Researcher: This site mixes exposed hydrophobic side chains, charges of both signs and loop backbone, so a binder must cover greasy patches without stranding polar groups. The target is an Immunity protein 30 domain-containing protein from Lachnospiraceae, and the binder is a 63-residue minibinder.

Target sequence: MKYSEDLKKAILDENFTETHEILTRIIEEDEPLNYFSDIFSLMENNPNLDYGMPGPVVHFMEKYYKKGYEKELLLSIKRKPIIHTIWMLNRILNDSNLENREIYMHEMENVLTREDVDPKLRKETERFIHFQNNKTS

Starting binder: MSYENLSPEELEEKAEELAARASPANKEVMKALESLELFYYAGFRAGEEAAKKLEKVESLLNQ

Backbone model:
Amino acid sequence: MKYSEDLKKAILDENFTETHEILTRIIEEDEPLNYFSDIFSLMENNPNLDYGMPGPVVHFMEKYYKKGYEKELLLSIKRKPIIHTIWMLNRILNDSNLENREIYMHEMENVLTREDVDPKLRKETERFIHFQNNKTS
Amino acid sequence: MSYENLSPEELEEKAEELAARASPANKEVMKALESLELFYYAGFRAGEEAAKKLEKVESLLNQ
Repeated sequence: MKYSEDLKKAILDENFTETHEILTRIIEEDEPLNYFSDIFSLMENNPNLDYGMPGPVVHFMEKYYKKGYEKELLLSIKRKPIIHTIWMLNRILNDSNLENREIYMHEMENVLTREDVDPKLRKETERFIHFQNNKTS
Repeated sequence: MSYENLSPEELEEKAEELAARASPANKEVMKALESLELFYYAGFRAGEEAAKKLEKVESLLNQ
């Protein structure tokens, strides 16, 4: 993939402007979905990096919501949940027309059953579950 | 409500709150949020233009 090394470096440097510019080139000149696995792997290996609020990576990936993004996100969370990917899952749950909502809620709740979830990730996951449960009540 | 007088920290807190309410299903909110973030990353973290972008995101979310 033409931009993989430049993208990885920009993300690791927390350079949001450069990351956005590289992702724009990928949209214009390459196949965006082909970058998702490598991006999620990078995030899984760097759980405490600053990705933004939500940041250029999330905006890039969410353009492909209902086109494969949501499936790749769930696979990443099954491999290794991080605070940022749980936040991305919560944003999907904010879709009032979400189909199969229970599948997404189940994956978020499943994070709490893992033995290796650090306390901060556990607390944030519980907060999102509480938020989503109160929204639907 | 005017956000024109918010500090950079207060604007960031409000932007995070609005981002947490967003969904990839709402393309207009996503566009407005991305525009705010790009403006913020360029160093324009306070003042009238940052406030206008933040107000636009909030307005779209409340529709």

Modeller: All structures and changes in binding here are computed, and no measurement confirms them. The binder's first helix lies against target Met53 and Trp87, the following loop meets Arg91 through Asp95, and its second helix crosses His59, His20 and Phe16. Each variant is compared with the incumbent, the best design so far.

Researcher: What do the replacements A20V, in the first helix, and S23D, in the loop, do?

Modeller: They are predicted to be harmless, with no real gain, so the starting design stays. Val20 adds contact with target Trp87, Phe128 and Phe131. Asp23 loses serine's hydrogen bonds to the target backbone and puts its negative charge near target Asp95. These effects may cancel.

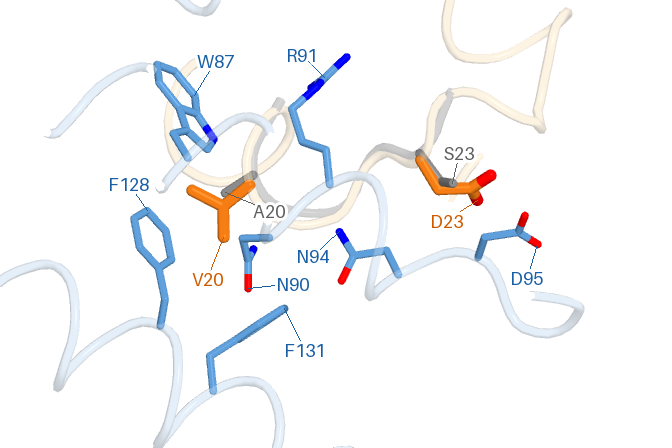
A20V and S23D near target Trp87, Phe131 and Asp95, with old side chains gray, new ones orange and target residues blue. Each close-up shows one of several predicted models, with close polar atoms joined by dashes; the text goes by what most predictions agree on, which may be fewer bonds.

Researcher: And E12Q, in the first helix, with S23T?

Modeller: This pair is expected to help, and both replacements enter the incumbent. Gln12 gives up glutamate's contact with target Met53. Thr23 keeps the hydrogen bond to the target's Arg91 backbone and rests against Asp95 instead of bonding to it. Its extra methyl may improve the fit, but neither replacement is tested alone.

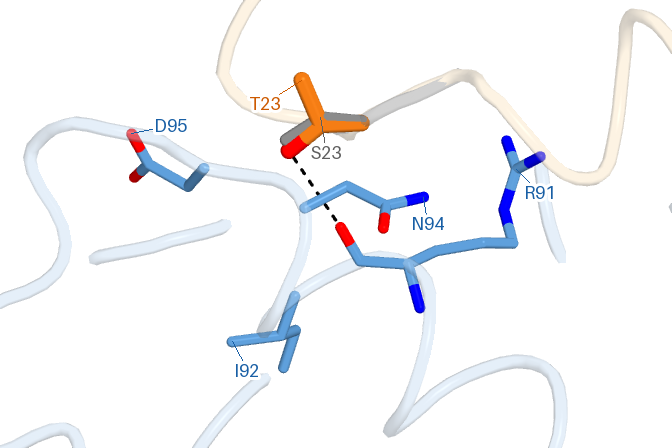
S23T with target Arg91, Asn94 and Asp95.

Researcher: What about A19L with A20V, at the end of the first helix?

Modeller: They are predicted to be very harmful. Leu19 reaches target Met53 but loses alanine's contact with Pro54 and its backbone hydrogen bond to Arg91. Val20 touches target Phe131 and was tolerated earlier, so I suspect leucine's bulk shifts the helix.

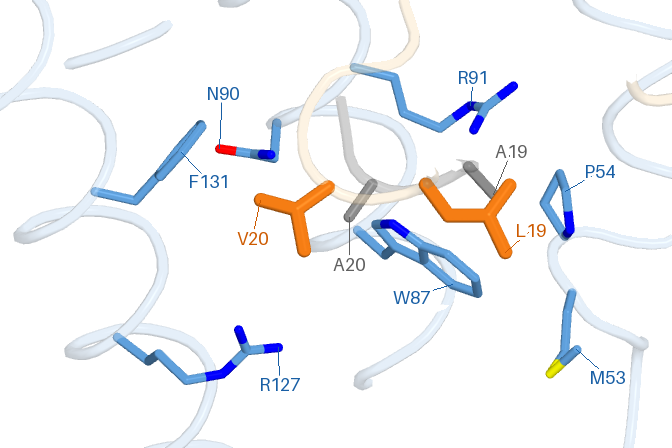
A19L and A20V among target Met53, Trp87, Arg91 and Phe131.

Researcher: How does A15L, in the first helix, fare with P24T, in the loop?

Modeller: Expect it to hurt badly. The variant cannot be placed reliably on the target, so its contacts are unknown. Ala15 had no steady partner, whereas Pro24 nestled among target Glu62, Tyr65, Arg91 and Ile92, making the lost ring the likelier cause.

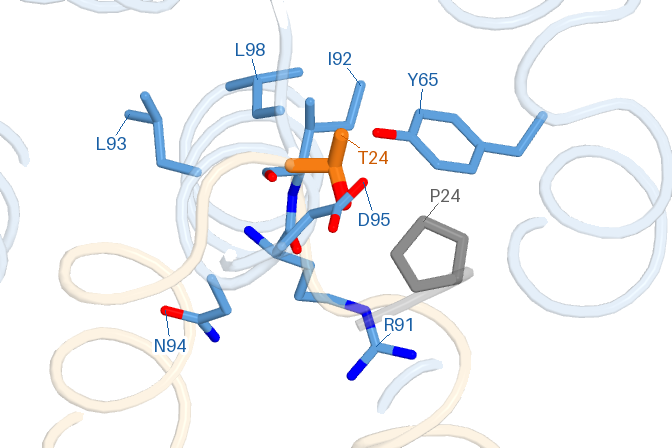
P24T overlaid on the earlier design's pose, near target Tyr65, Arg91 and Ile92.

Researcher: What if the loop takes P24N and A25I?

Modeller: That is predicted to be very harmful, and the binding arrangement is uncertain. Asparagine lacks the ring with which proline restrains the backbone, while isoleucine adds bulk where Ala25 touched target Asp95. Either could unsettle the loop.

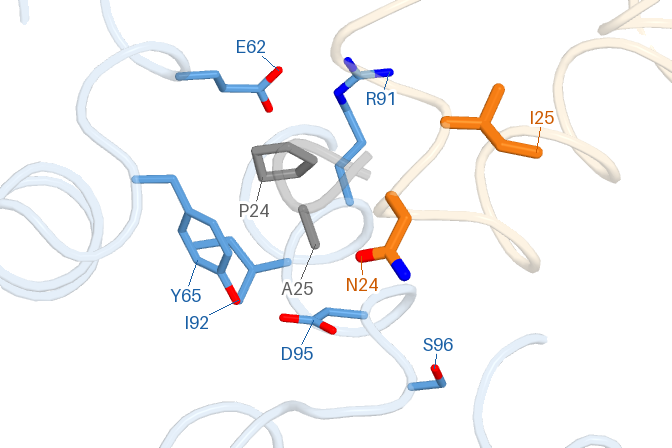
P24N and A25I superimposed on the earlier pose, beside target Tyr65, Arg91 and Asp95.

Researcher: Consider A22K, in the loop, with E37A, in the second helix.

Modeller: The pair is expected to hurt greatly, and no dependable complex emerges. Ala22's backbone bonded to target Asn94, and Glu37 bonded to target His59 and the Gly55 backbone. Alanine cannot supply those side-chain bonds, though lysine might also disturb the loop.

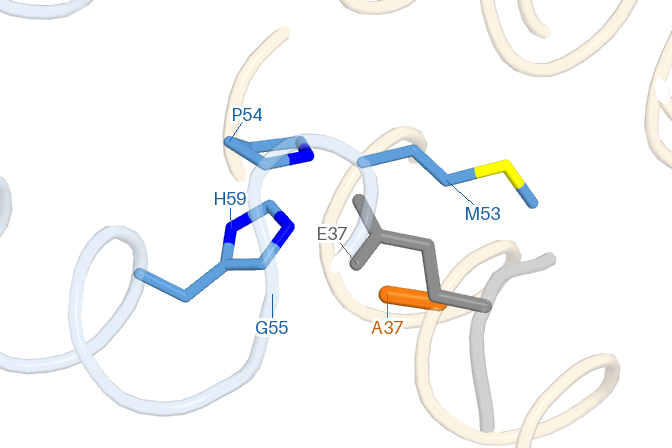
E37A laid onto the earlier pose, near target Gly55 and His59.

Researcher: What follows from E34R and L38S, both in the second helix?

Modeller: A harmful effect is predicted. Glu34's salt bridge with target Lys63 becomes a meeting of positive charges, and Ser38 loses leucine's contact with target His20. Both are plausible costs that this variant cannot separate.

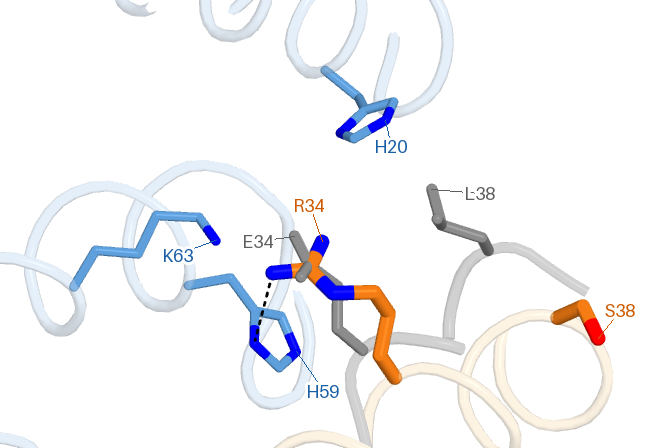
E34R and L38S facing target His20, His59 and Lys63.

Researcher: And L38D with A42M, on the same helix?

Modeller: They are expected to hurt. Asp38 only grazes target His20, and position 42 has no steady partner as alanine or methionine. A short, charged side chain probably covers the histidine ring less well than leucine.

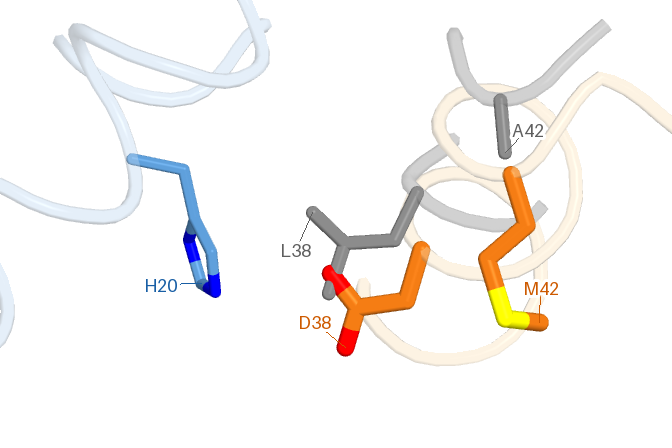
L38D and A42M, with target His20.

Researcher: What do Q12T and A25L do?

Modeller: They are predicted to be severely harmful. Thr12 touches target Met53, and Leu25 contacts target Tyr65 instead of Asp95. Elsewhere, Thr23's hydrogen bond to target Arg91 and Glu34's salt bridge disappear. Despite new contact with target Trp87, the binder seems to sit less well, perhaps displaced by leucine.

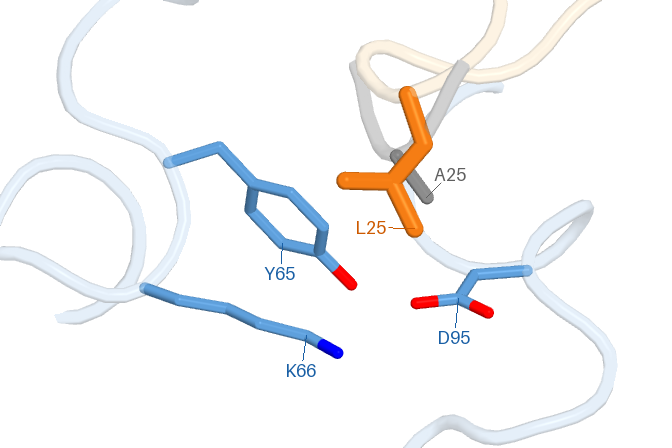
A25L near target Tyr65, Lys66 and Asp95.

Researcher: How about Q12E with E37V?

Modeller: This combination is expected to hurt. Position 12 has no steady target contact before or after. Val37 leans against target His59 but cannot make glutamate's hydrogen bonds to it or to the Gly55 backbone, which suggests this spot prefers a polar group.

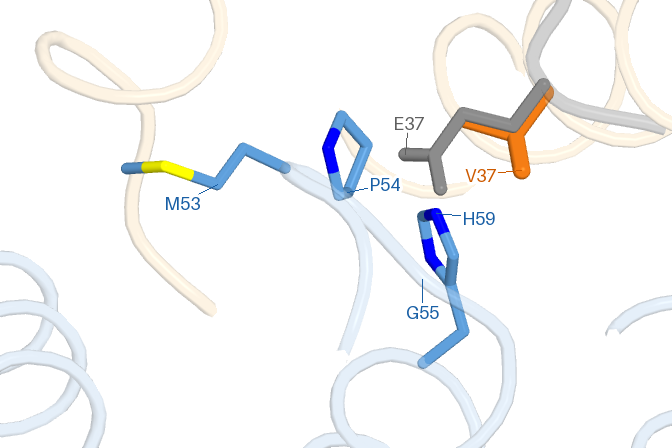
E37V beside target Gly55 and His59.

Researcher: What happens with A15M and E37S?

Modeller: They are predicted to be helpful, and both join the incumbent. Previously without a partner, position 15 now brushes target Met53. Ser37 trades glutamate's hydrogen bonds for one to the target's Pro54 backbone, and binder Tyr41 gains contact with Gly52 and a bond to the Met53 backbone. A smaller polar residue may let the helix settle against this target loop, although methionine could share the credit.

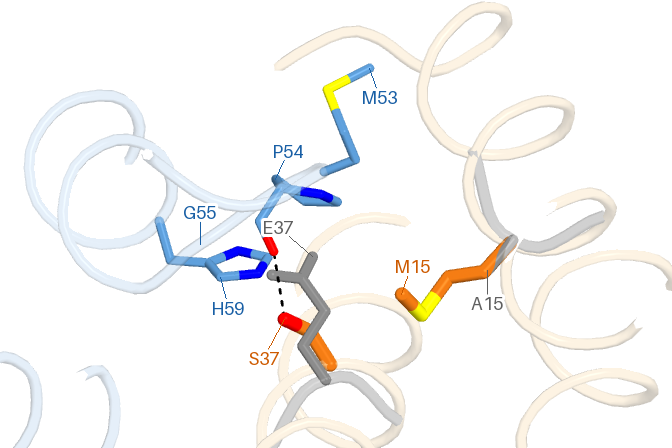
E37S and A15M with target Met53, Pro54 and His59.

Researcher: And S37R with L38W?

Modeller: Expect them to hurt a great deal. Arg37 loses serine's hydrogen bond and only skims target His20 and Pro54. Trp38 adds target Thr17 to its His20 contact, but binder Tyr41 loses its hold on Gly52 and Met53. The added bulk may prop the helix away.

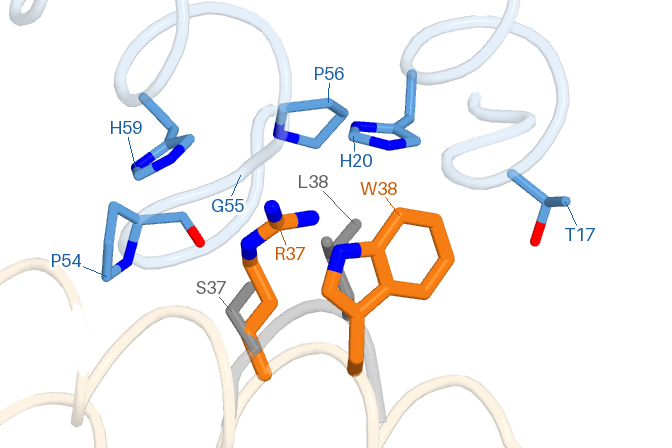
S37R and L38W near target Thr17, His20 and Pro54.

Researcher: What about L33N and E34D, in the second helix?

Modeller: The predicted effect is very harmful. Asn33 keeps leucine's contact with target Pro54 and bonds to Arg91, while Asp34 bonds to target His59 but loses the Lys63 salt bridge. Binder Ser37 also loses its hydrogen bond. The new polar contacts may not repay the loss of hydrophobic cover and existing bonds.

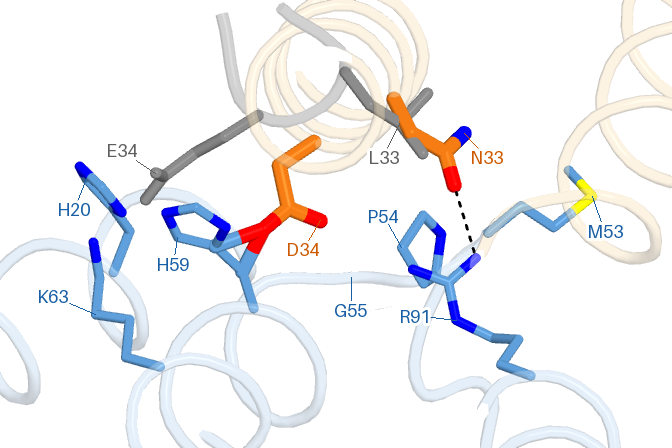
L33N and E34D with target Pro54, His59, Lys63 and Arg91.

Researcher: And L33Y with E34R?

Modeller: These are predicted to be harmless, leaving the incumbent in place. Tyr33 spreads beyond target Pro54 to Met53 and His59, and bonds to the Met53 backbone. That may offset Arg34's like charge near target Lys63, so the salt bridge appears dispensable in this setting.

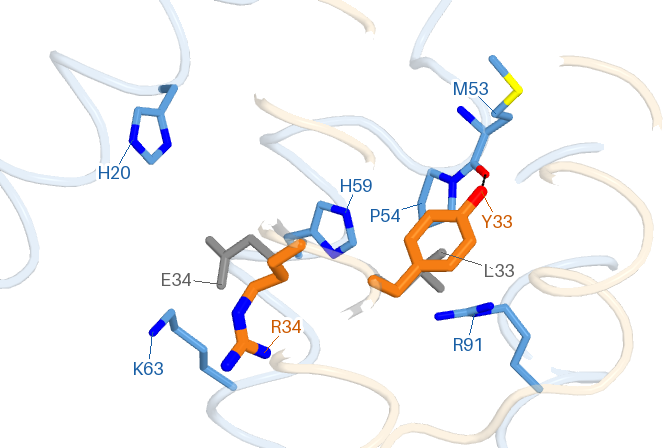
L33Y and E34R beside target Met53, Pro54, His59 and Lys63.

Researcher: What does T23D do alongside Y41F, in the second helix?

Modeller: The pair is expected to hurt. Asp23 loses the bond to the target's Arg91 backbone and brings like charge near Asp95. Phe41 still touches target Phe16 and shifts toward Pro54 and Gly55, but lacks the hydroxyl that bonded to the Met53 backbone.

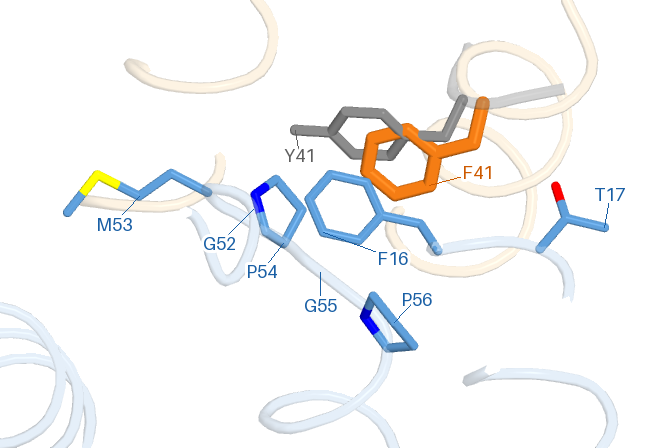
Y41F among target Phe16, Met53, Pro54 and Gly55.

Researcher: And Y41F with A46S, in a loop beyond that helix?

Modeller: This is predicted to be harmless, and the incumbent stays. Phe41 makes the same trade, while position 46 has no steady target contact either way. That points to Asp23 as the previous variant's main cost. Its earlier tolerance came in place of serine, with Val20 possibly compensating.

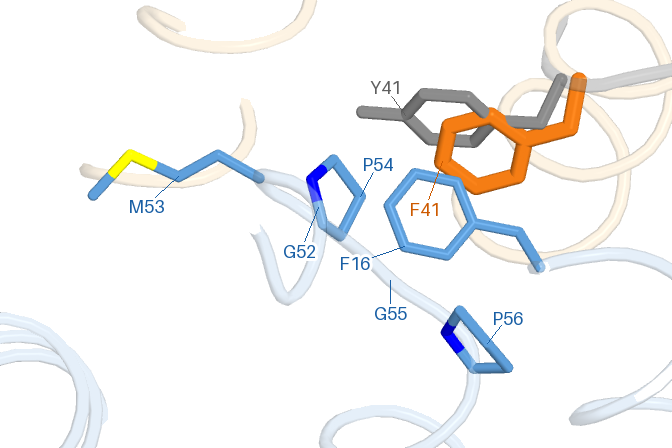
Y41F with target Phe16, Gly52 and Pro54.

Researcher: How do P24A and E34D fare?

Modeller: They are expected to hurt severely, with no trustworthy placement of the binder. Pro24's ring sat against target Tyr65 and its neighbours, and Glu34 paired with target Lys63. Each position has also changed in other poor variants, so blame remains shared.

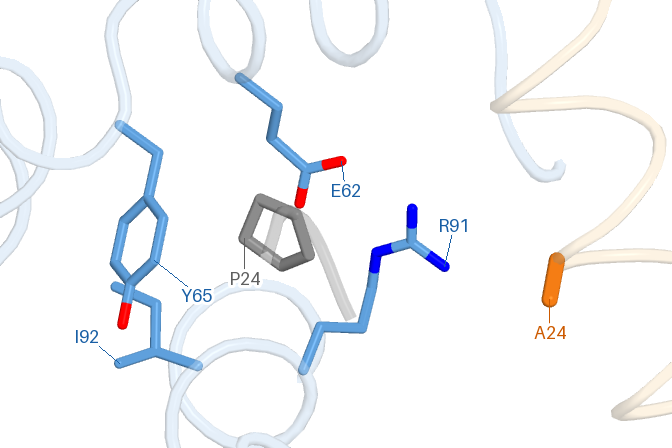
P24A overlaid on the earlier pose, among target Glu62, Tyr65, Arg91 and Ile92.

Researcher: What about A25R with M30Y, in the second helix?

Modeller: They are predicted to be very harmful, and the binder's position is unresolved. Ala25 touched target Asp95, and Met30 lay against target Glu62 and Arg91. Long arginine or rigid tyrosine may not fit, but there are no reliable new contacts to show it.

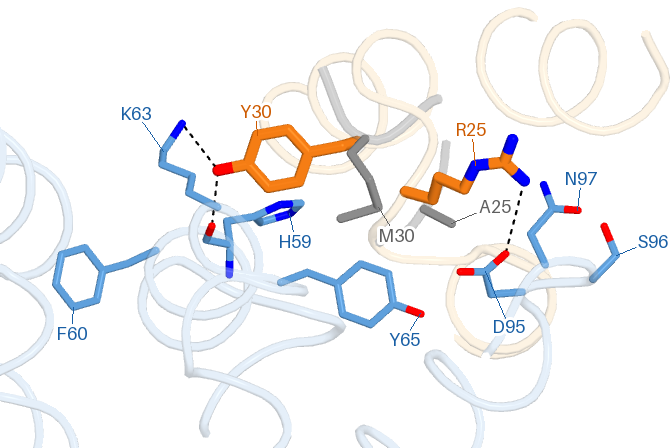
A25R and M30Y superimposed on the earlier pose, near target His59, Tyr65 and Asp95.

Researcher: Which design comes out best overall?

Modeller: The one carrying E12Q, A15M, S23T and E37S. It is predicted to bind far better than the start, with a confidently modelled interface.

Final binder: MSYENLSPEELQEKMEELAARATPANKEVMKALESLSLFYYAGFRAGEEAAKKLEKVESLLNQ

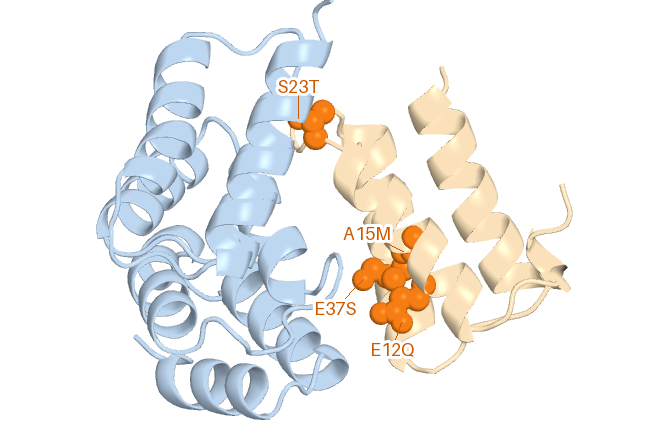
The final complex, with the target pale blue, the binder pale orange and side chains that differ from the start as orange spheres.

Researcher: What does this target want from a binder?

Modeller: The predictions favor a compact loop and a close-fitting second helix, though paired replacements make each preference an inference. Binder residues 19 to 22 offer backbone hydrogen bonds to target Arg91 and Asn94, with alanine favored at 19. Position 23 suits a small, neutral hydroxyl side chain such as threonine, followed by Pro24 against target Tyr65 and a small Ala25 beside Asp95.

On the second helix, they favor Met30 against target Glu62 and Arg91, leucine or tyrosine at 33 over Pro54, and Glu34 near Lys63, although arginine is tolerated alongside Tyr33. Position 37 suits a small polar side chain, serine, that bonds to the target backbone. Leu38 covers target His20, and an aromatic ring at 41 meets Phe16, with its hydroxyl optional.

They argue against replacing Pro24, adding bulk at 19, 25 or 37, placing negative charge at 23, and putting short polar residues at 33 or 38.